The binder covers a long stretch of an ankyrin repeat protein from Triparma: the helices near its N-terminus, the polar loop between them, and the edge of the repeats that follow. The surface mixes aromatic and aliphatic side chains with a good deal of lysine and arginine. The binder is a 75-residue minibinder with two helices joined by a loop.

Target sequence: MYSYITSISPYKHLKGNKRQGKTPLHYAARYGRLEMCEFLKEQFGKVKSNDGTTAVMMACFGGSVECAECLWYDGCLDETNDYGCSLLHFAGLSKDVSIVRWLDSRPNVDWCKRQKGGHSSIDKAAIQGWREGIEVMWKGEEIDLTKTWKGGEEGRKWLVEKGLIVDDKDKDDKR

Starting binder: MSAALRRVRRLTRQINSLLEEIMQLVADDEASDPDDPLFSGSSKEDVVSKLERVEDKRMEIREIVEAADDDDDDD

Folding the sequences together gives this model.
């Protein structure tokens, strides 16, 4: 009798958003709703939006480690959407250090891989003005964040000190 | 029994309606390009509120199903 009542599927006729193809699971992941992710993943866990974005990418954008774990599958780390953005690029936008630290502890994580617009995950953190994210992702690589940093002066000074930003004065005096 | 089934069907329709409202609420603001925000303004809070309402209704369905399963086991 339990199966009779639960055989009524609340999602039988639901489809992704027509314009972007996102499913309710994408939103549950984006906003860190673990119980909803667990509920929806059986039906929507492999469904990509129209631009190839996965729900695990949305969990990383939302900064939810528990949703990212829930939605994780083999090969998801290497998947990219139509912009060339991986789940690492979405984590770079999250401004949530917990997801970045969790990802950083996993094997084969490359924070420097560029999406089609030329931005790495570190560039995405710079666009968010997010020094703490950069501190976790950056491993000493030669990267120029001068055009992408949108943060405050304290963070900018740190980036200049580390050679990640070229100061306008120093640019002219480099010789 | 029949009342329990009608309640579950009603709650299911309400869940589906809420999920559809979420998809409509952010359709024009939804962008997967990380350089663009997914949401702008106050619609973000409305999406979270609707997700919470779905969760509450799922909990209510679970309670109804568990109660009906216990009754069937006694019969």
């Amino acid at each position: 009798m339990y199966s009779y009542i639960t055989s009524i599927s609340p999602y039988k006729h639901l489809k992704g958003n027509k314009r972007q193809g996102k499913t309710p699971l994408h939103y549950a992941a984006r906003y860190g709703r673990l119980e909803m992710c667990e509920f929806l993943k059986e039906q929507f866990g492999k469904v990509k939006s129209n631009d190839g974005t996965t729900a695990v990418m949305m969990a990383c954008f939302g900064g939810s480690v528990e949703c990212a774990e829930c939605l994780w599958y083999d090969g998801c780390l290497d998947e990219t959407n139509d912009y060339g953005c991986s789940l690492l690029h979405f984590a770079g936008l999250s401004k949530d250090v917990s997801i970045v630290r969790w990802l950083d502890s996993r094997p084969n994580v490359d924070w420097c891989k560029r999406q089609k617009g030329g931005h790495s995950s570190i560039d995405k953190a710079a666009i968010q003005g997010w020094r703490e994210g950069i501190e976790v992702m950056w491993k000493g690589e030669e990267i120029d964040l001068t055009k992408t940093w949108k943060g405050g002066e304290e963070g900018r000074k740190w980036l200049v000190e580390k050679g990640l930003i070229v100061d306008d004065k120093d640019k002219d005096d480099k010789r | 029994m029949s009342a329990a089934l009608r309640r579950v069907r009603r709650l299911t329709r309400q869940i589906n309606s809420l999920l559809e409202e979420i998809m409509q609420l952010v359709a024009d603001d939804e962008a997967s390009d990380p350089d663009d925000p997914l949401f702008s303004g106050s619609s973000k809070e409305d999406v979270v509120s609707k997700l919470e309402r779905v969760e509450d209704k799922r909990m209510e369905i679970r309670e109804i199903v568990e109660a009906a399963d216990d009754d069937d086991d006694d019969d």

All the structures here are computer predictions, and the effects on binding are judged from those models rather than measured. Each candidate is compared with the baseline, meaning the best design up to that point. Edits always refer to the binder.

The first candidate is L19G+L38I+D72Y. Put simply, it is predicted to stick to the target less tightly, so the starting design remains the baseline. Binder L19 originally rests against target Y11, L14 and P24, and binder L38 against R30, M58 and F61, while D72 has no lasting contact. The edited binder cannot be placed reliably. Glycine removes a hydrophobic side chain and tends to weaken a helix, which makes L19G a plausible cause, but the edits are not separated.

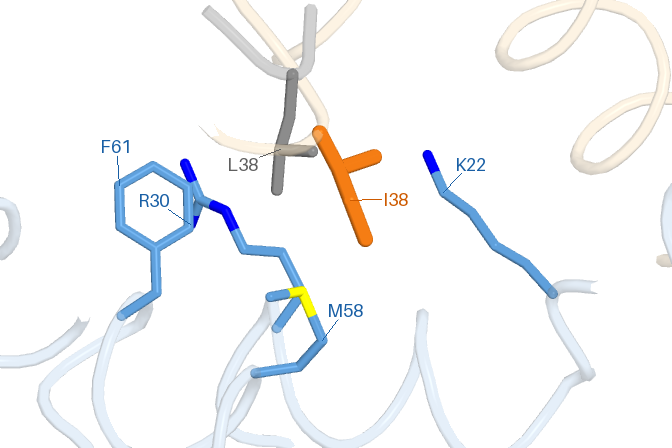
L38I beside target K22, R30, M58 and F61, with the old side chain in gray, the new one in orange and target residues in blue. Throughout, dashed lines are the polar contacts of just the one model drawn; the discussion ignores those that don't recur across predictions.

With R58P, the modelled complex seems more loosely bound. Binder R58 lies against target F39 from the second helix, and the proline version has no dependable docking position. Proline lacks the backbone NH that a helix needs, so a distorted helix may add to the loss of that contact.

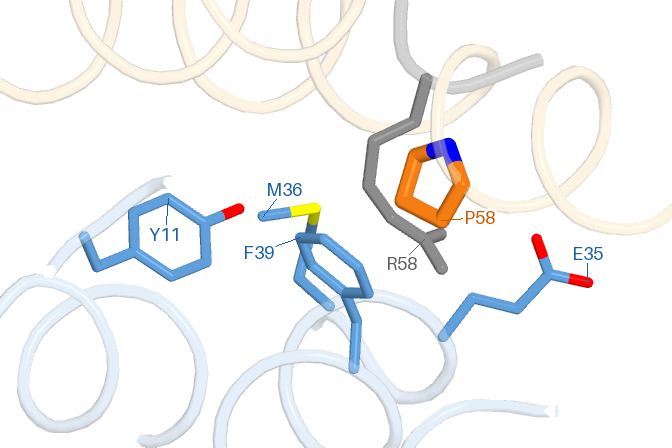
R58P with target Y11, E35, M36 and F39.

With V26G, the binder is expected to bind much more tightly, and this becomes the baseline. Valine makes no consistent contact here, and glycine only grazes target Y27, but the whole binder shifts. Binder A27 now meets target N17 and R19, and binder F39 reaches R30. In exchange, binder N16 loses its hydrogen bond to the P10 backbone and D69 leaves Y2. My reading is that removing the side chain lets the first helix settle against the target loop.

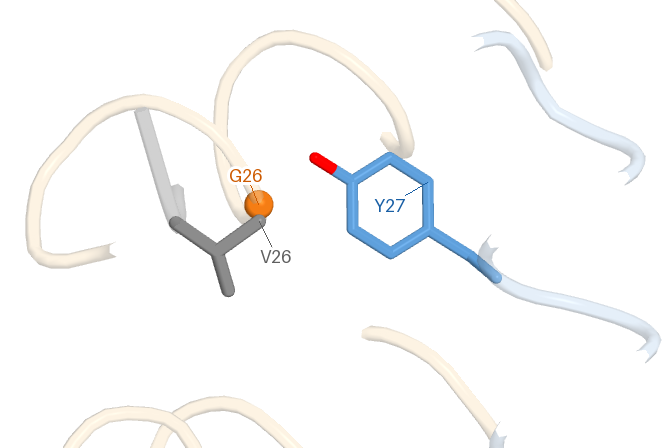
V26G next to target Y27.

Next comes L19S+V65I, which in the prediction makes the binder stick far less tightly. In the baseline, binder L19 sits among target L14, P24 and L40, and V65 touches M1 and I5. The candidate gives no trustworthy arrangement. Serine is small and polar for such a greasy site, whereas valine to isoleucine is mild, so I suspect position 19 without being able to prove it.

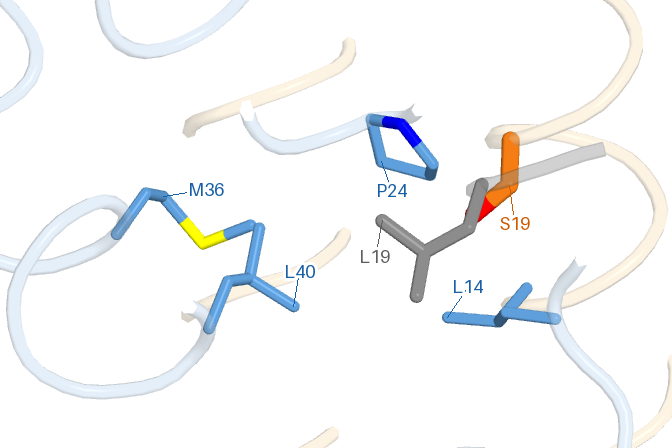
L19S with target L14, P24, M36 and L40.

With G26F+V54Q+V65A, the computed complex seems much looser, and the model cannot settle on a placement. Phenylalanine puts bulk where binder G26 skims target Y27. Glutamine makes the partner of target M36 polar, and alanine shortens the side chain that meets M1 and I5. Any of these could contribute.

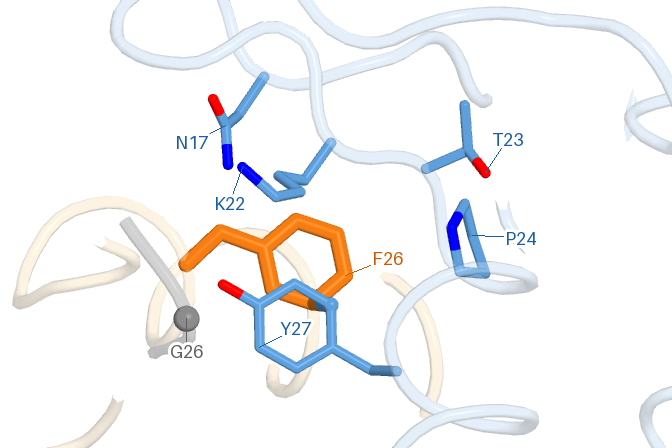
G26F with target N17, K22, T23, P24 and Y27.

With M23R+A27E, the binder is expected to bind less tightly. Binder M23 lies across target G16, T23 and P24. Arginine keeps P24 and the backbone bond to N17, and adds hydrogen bonds to the K15 and G16 backbone. Binder E27 bonds to the backbone of K18 and R19. However, the binder shifts, and its N16, L19 and E20 all lose target L14. The new polar bonds apparently do not pay for the lost packing.

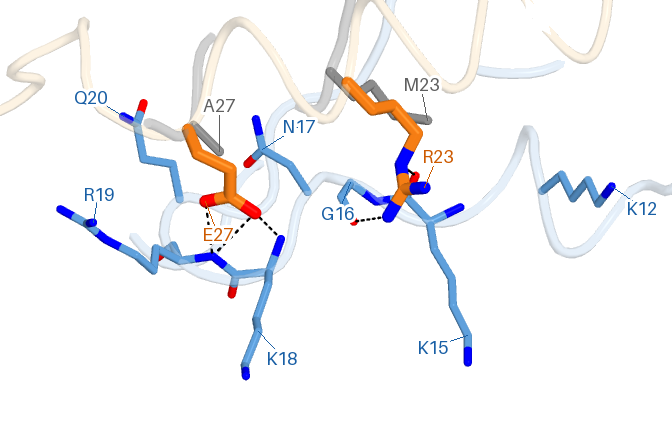
M23R+A27E along target K15, G16, N17, K18, R19 and Q20.

Put simply, I15Y is predicted to make this binder stick much less tightly. Binder I15 only brushes target F39 in the baseline, yet with tyrosine there is no convincing complex. A light contact need not mean spare room, and the ring is probably too large for the space.

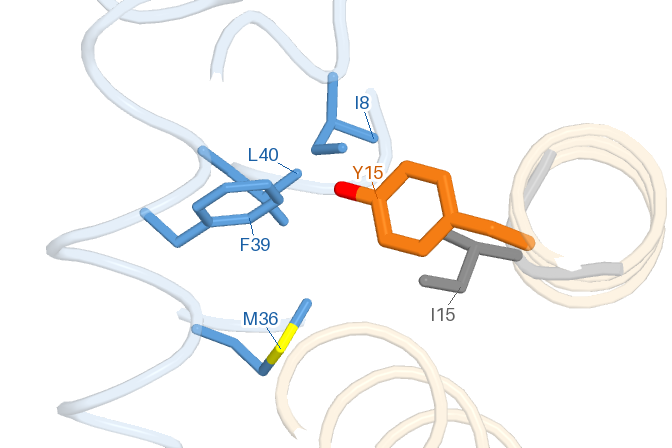
I15Y with target I8, M36, F39 and L40.

With E52D+V54E, the modelled complex seems far more loosely bound. Binder D52 keeps the salt bridge to target R33, though not the packing that glutamate provides. Binder E54 gives up valine's contact with target M36 and hydrogen bonds to Y11. The binder moves, losing its M23 contact with G16, its L51 contact with A28 and its E30 salt bridge to K22. A charge at a hydrophobic contact is the likelier problem.

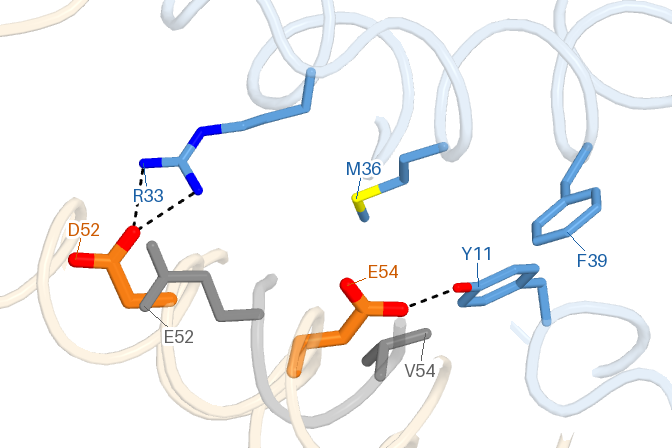
E52D+V54E with target Y11, R33, M36 and F39.

With R58I, binding is expected to be weaker. Isoleucine touches target F39 just as arginine does, so the contacts do not explain the drop. Keeping a nonpolar contact with that ring is evidently not enough.

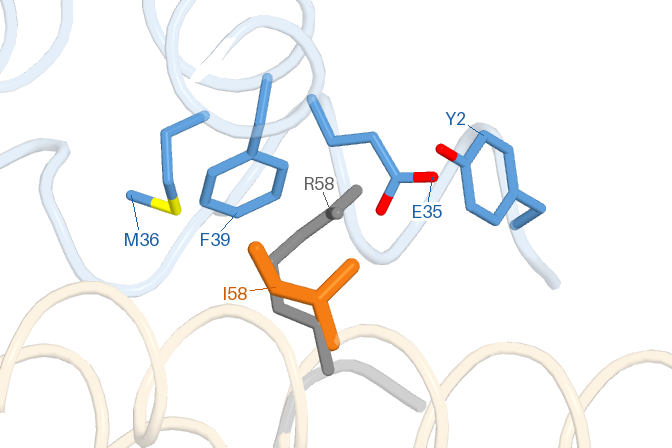
R58I with target Y2, E35, M36 and F39.

The candidate G26R+S32L+I61V is predicted to stick far less tightly. Binder R26 presses against target R19, bringing like charges together. Binder L32 finds target F90, where serine has no regular partner, and position 61 stays out of contact. The binder shifts and its A27 loses N17 and R19, the contacts that arrived with V26G. This fits the idea that position 26 needs to stay small, although the other edits may play a part.

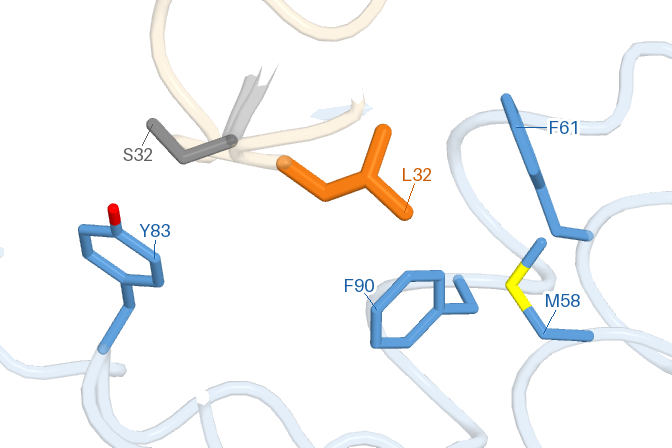
S32L with target M58, F61, Y83 and F90.

With T12Q+N16K, the predicted complex seems more tightly bound, and both edits join V26G in the baseline. Binder Q12 keeps threonine's contacts with target P10 and Y11 while dropping S9. Binder K16 holds L14 as asparagine does and also reaches Y11. Elsewhere, binder R58 gains a hydrogen bond to the T6 backbone and V65 leaves M1. Longer side chains may cover this patch better with their methylene groups while their polar tips stay in water, but the credit belongs to the pair.

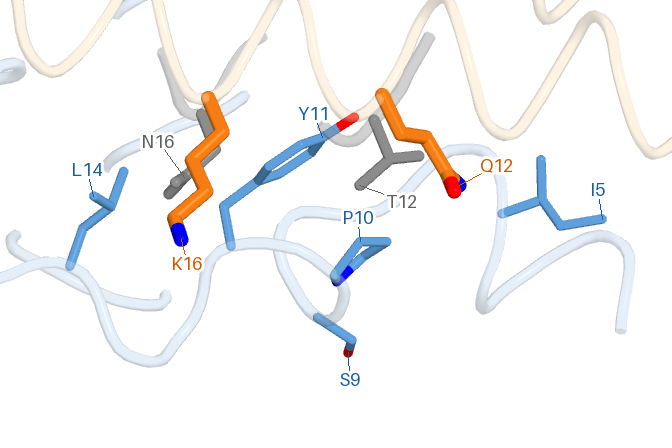
T12Q+N16K with target I5, S9, P10, Y11 and L14.

With E52D alone, the binder is expected to bind about as tightly, so the baseline stands. The shorter acid still pairs with target R33. Binder E55 loses R33 and M36, and R58 loses its bond to T6, at no clear cost. This points further toward V54E as the trouble in the earlier pair, though the baseline has since changed.

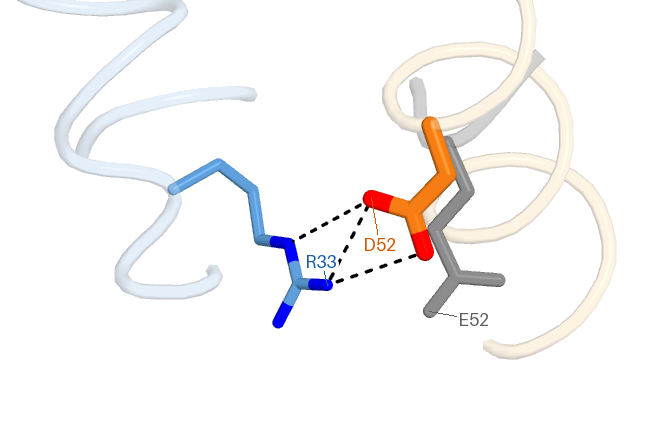
E52D facing target R33.

Put simply, E30D+S32N+E52D leaves the predicted grip about as before, and it is not kept. Binder D30 retains glutamate's contact with target Q20 and salt bridge to K22, and adds a bridge to R30. Position 32 stays free of the target, and D52 again pairs with R33, with the same losses at binder E55 and R58. These acids seem able to find a basic partner at either length.

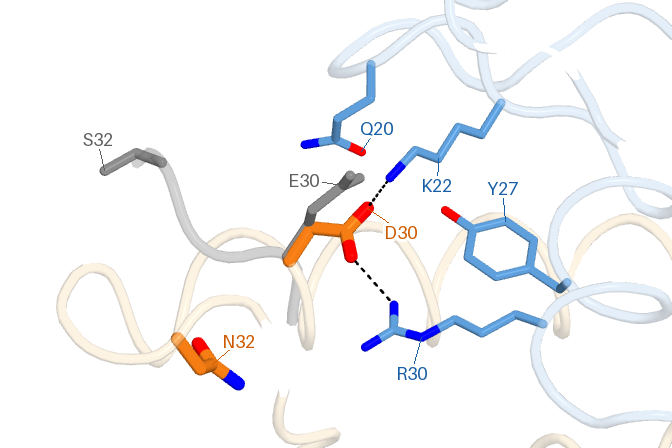
E30D+S32N with target Q20, K22, Y27 and R30.

With M23I+D28L+D35Y, the modelled complex seems about as tightly bound, and the baseline is unchanged. Binder I23 loses target G16 but keeps T23, P24 and the backbone bond to N17, and it reaches Y27. Position 28 only skims R19 with either residue. Binder Y35 trades a hydrogen bond to Q115 for glancing contacts with Q115, H119 and K124. Isoleucine appears to be a workable substitute for methionine, at least in this company.

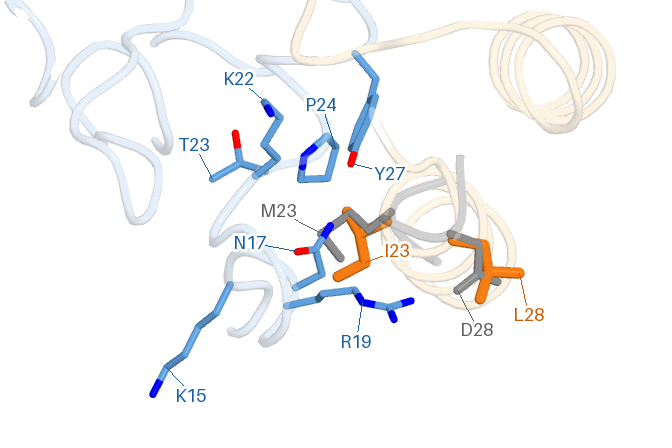
M23I+D28L with target K15, N17, R19, T23, P24 and Y27.

With E30D+E55S, the expected binding is again about the same, and neither edit is carried forward. Binder D30 keeps target Q20 and K22 and adds a hydrogen bond to Y27. Binder S55 gives up the R33 salt bridge and the M36 contact, bonding to target E35 instead. Either the E55 contacts matter little or the new ones offset them.

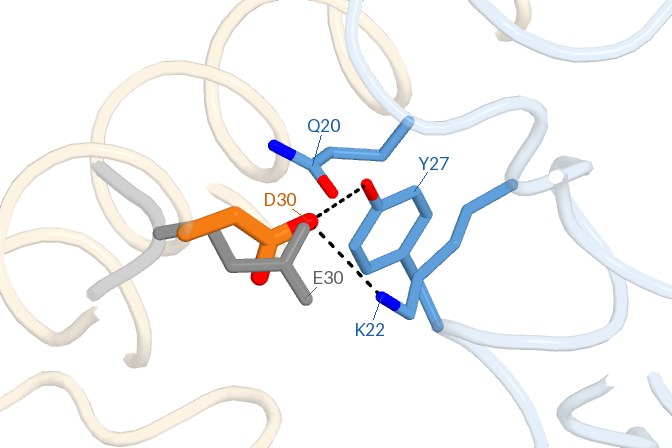
E30D with target Q20, K22 and Y27.

A27E+F39D+V65I is predicted to make the binder stick more tightly, and all three edits enter the baseline. Where binder A27 meets target N17 and R19, glutamate runs along N17 through Q20 and hydrogen bonds to the backbone of K18, R19 and Q20. A carboxylate suits a basic loop with backbone NH groups on offer. Binder D39 swaps phenylalanine's contact with target Y31 for a salt bridge to R30, and I65 adds I5 to valine's contact with Y2.

No single edit can claim the gain. Still, A27E and V65I each appear in an earlier, weaker candidate, which suggests that their partners there, M23R and L19S, are the more likely liabilities.

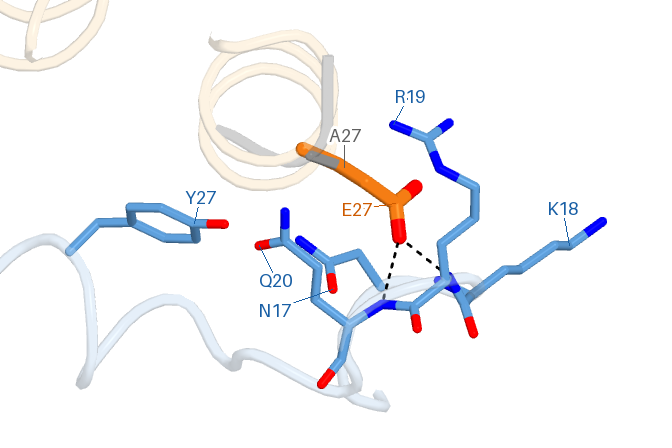
A27E with target N17, K18, R19, Q20 and Y27.

With E27G+E30D, the computed complex seems more loosely bound. Binder G27 loses the hydrogen bonds to the target loop and makes only faint contact with R19, Q20 and Y27. Binder D30 just brushes Q20, where E30 now has no stable partner. Since E30D is tolerated in earlier combinations, losing the glutamate at 27 is the probable cause.

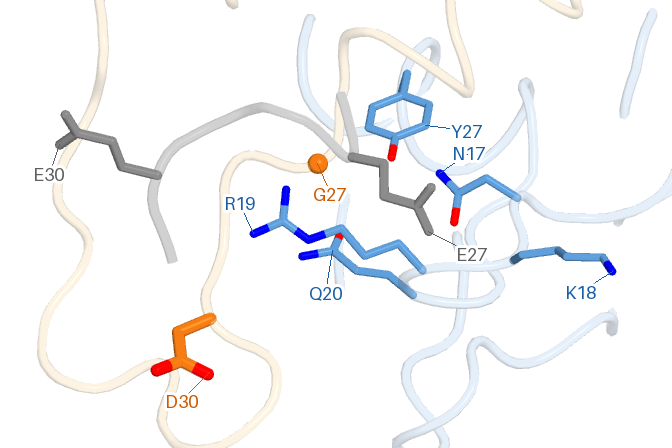
E27G+E30D with target N17, K18, R19, Q20 and Y27.

With M23A, the binder is expected to bind less tightly. Alanine keeps the backbone bond to target N17 but loses methionine's packing against G16, N17, T23 and P24. Binder K16 also leaves L14, and E27 loses its bond to the Q20 backbone while gaining a salt bridge to R19. Taken with the isoleucine and arginine variants, this suggests that the site prefers a sizeable nonpolar side chain.

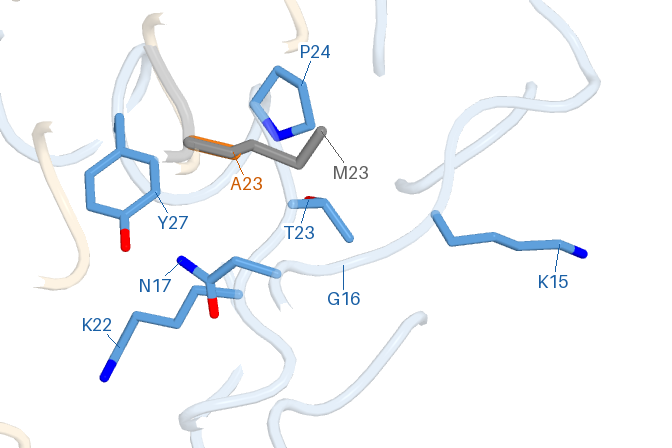
M23A with target K15, G16, N17, T23, P24 and Y27.

The best design overall is therefore T12Q+N16K+V26G+A27E+F39D+V65I. It is predicted to bind much more tightly than the starting binder, and its interface is modelled with confidence.

Final binder: MSAALRRVRRLQRQIKSLLEEIMQLGEDDEASDPDDPLDSGSSKEDVVSKLERVEDKRMEIREIIEAADDDDDDD

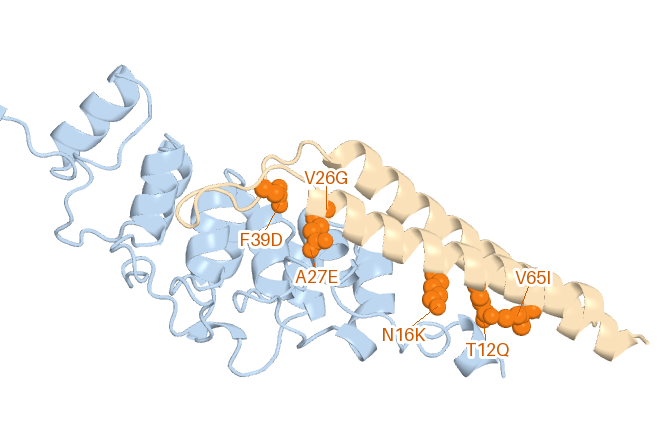
The whole final complex, with the target in pale blue, the binder in pale orange and the side chains that differ from the start as orange spheres.

For this target, the predictions favor a first helix that fits closely against the stretch from target P10 to Y27. That means nonpolar side chains at binder 15, 19 and 23: isoleucine at 15, leucine at 19, and methionine or perhaps isoleucine at 23. Glycine at 26 is the clearest single gain. Glutamine at 12 with lysine at 16 suits target P10, Y11 and L14.

The models also favor acids facing the target's basic regions, with binder E27 on the K18 to Q20 backbone, D39 at R30, and either acid at 52 for R33. On the second helix, they favor keeping valine at 54 against target M36 and arginine at 58 against target F39, with I65 covering Y2 and I5. Binder positions 28, 30, 32, 35 and 55 look more forgiving.

Going by the single edits, avoid tyrosine at 15, alanine at 23, and proline or isoleucine at 58. The combined edits argue less directly against a small residue at 19, arginine at 23, bulk or positive charge at 26, glycine at 27, and a polar or charged side chain at 54.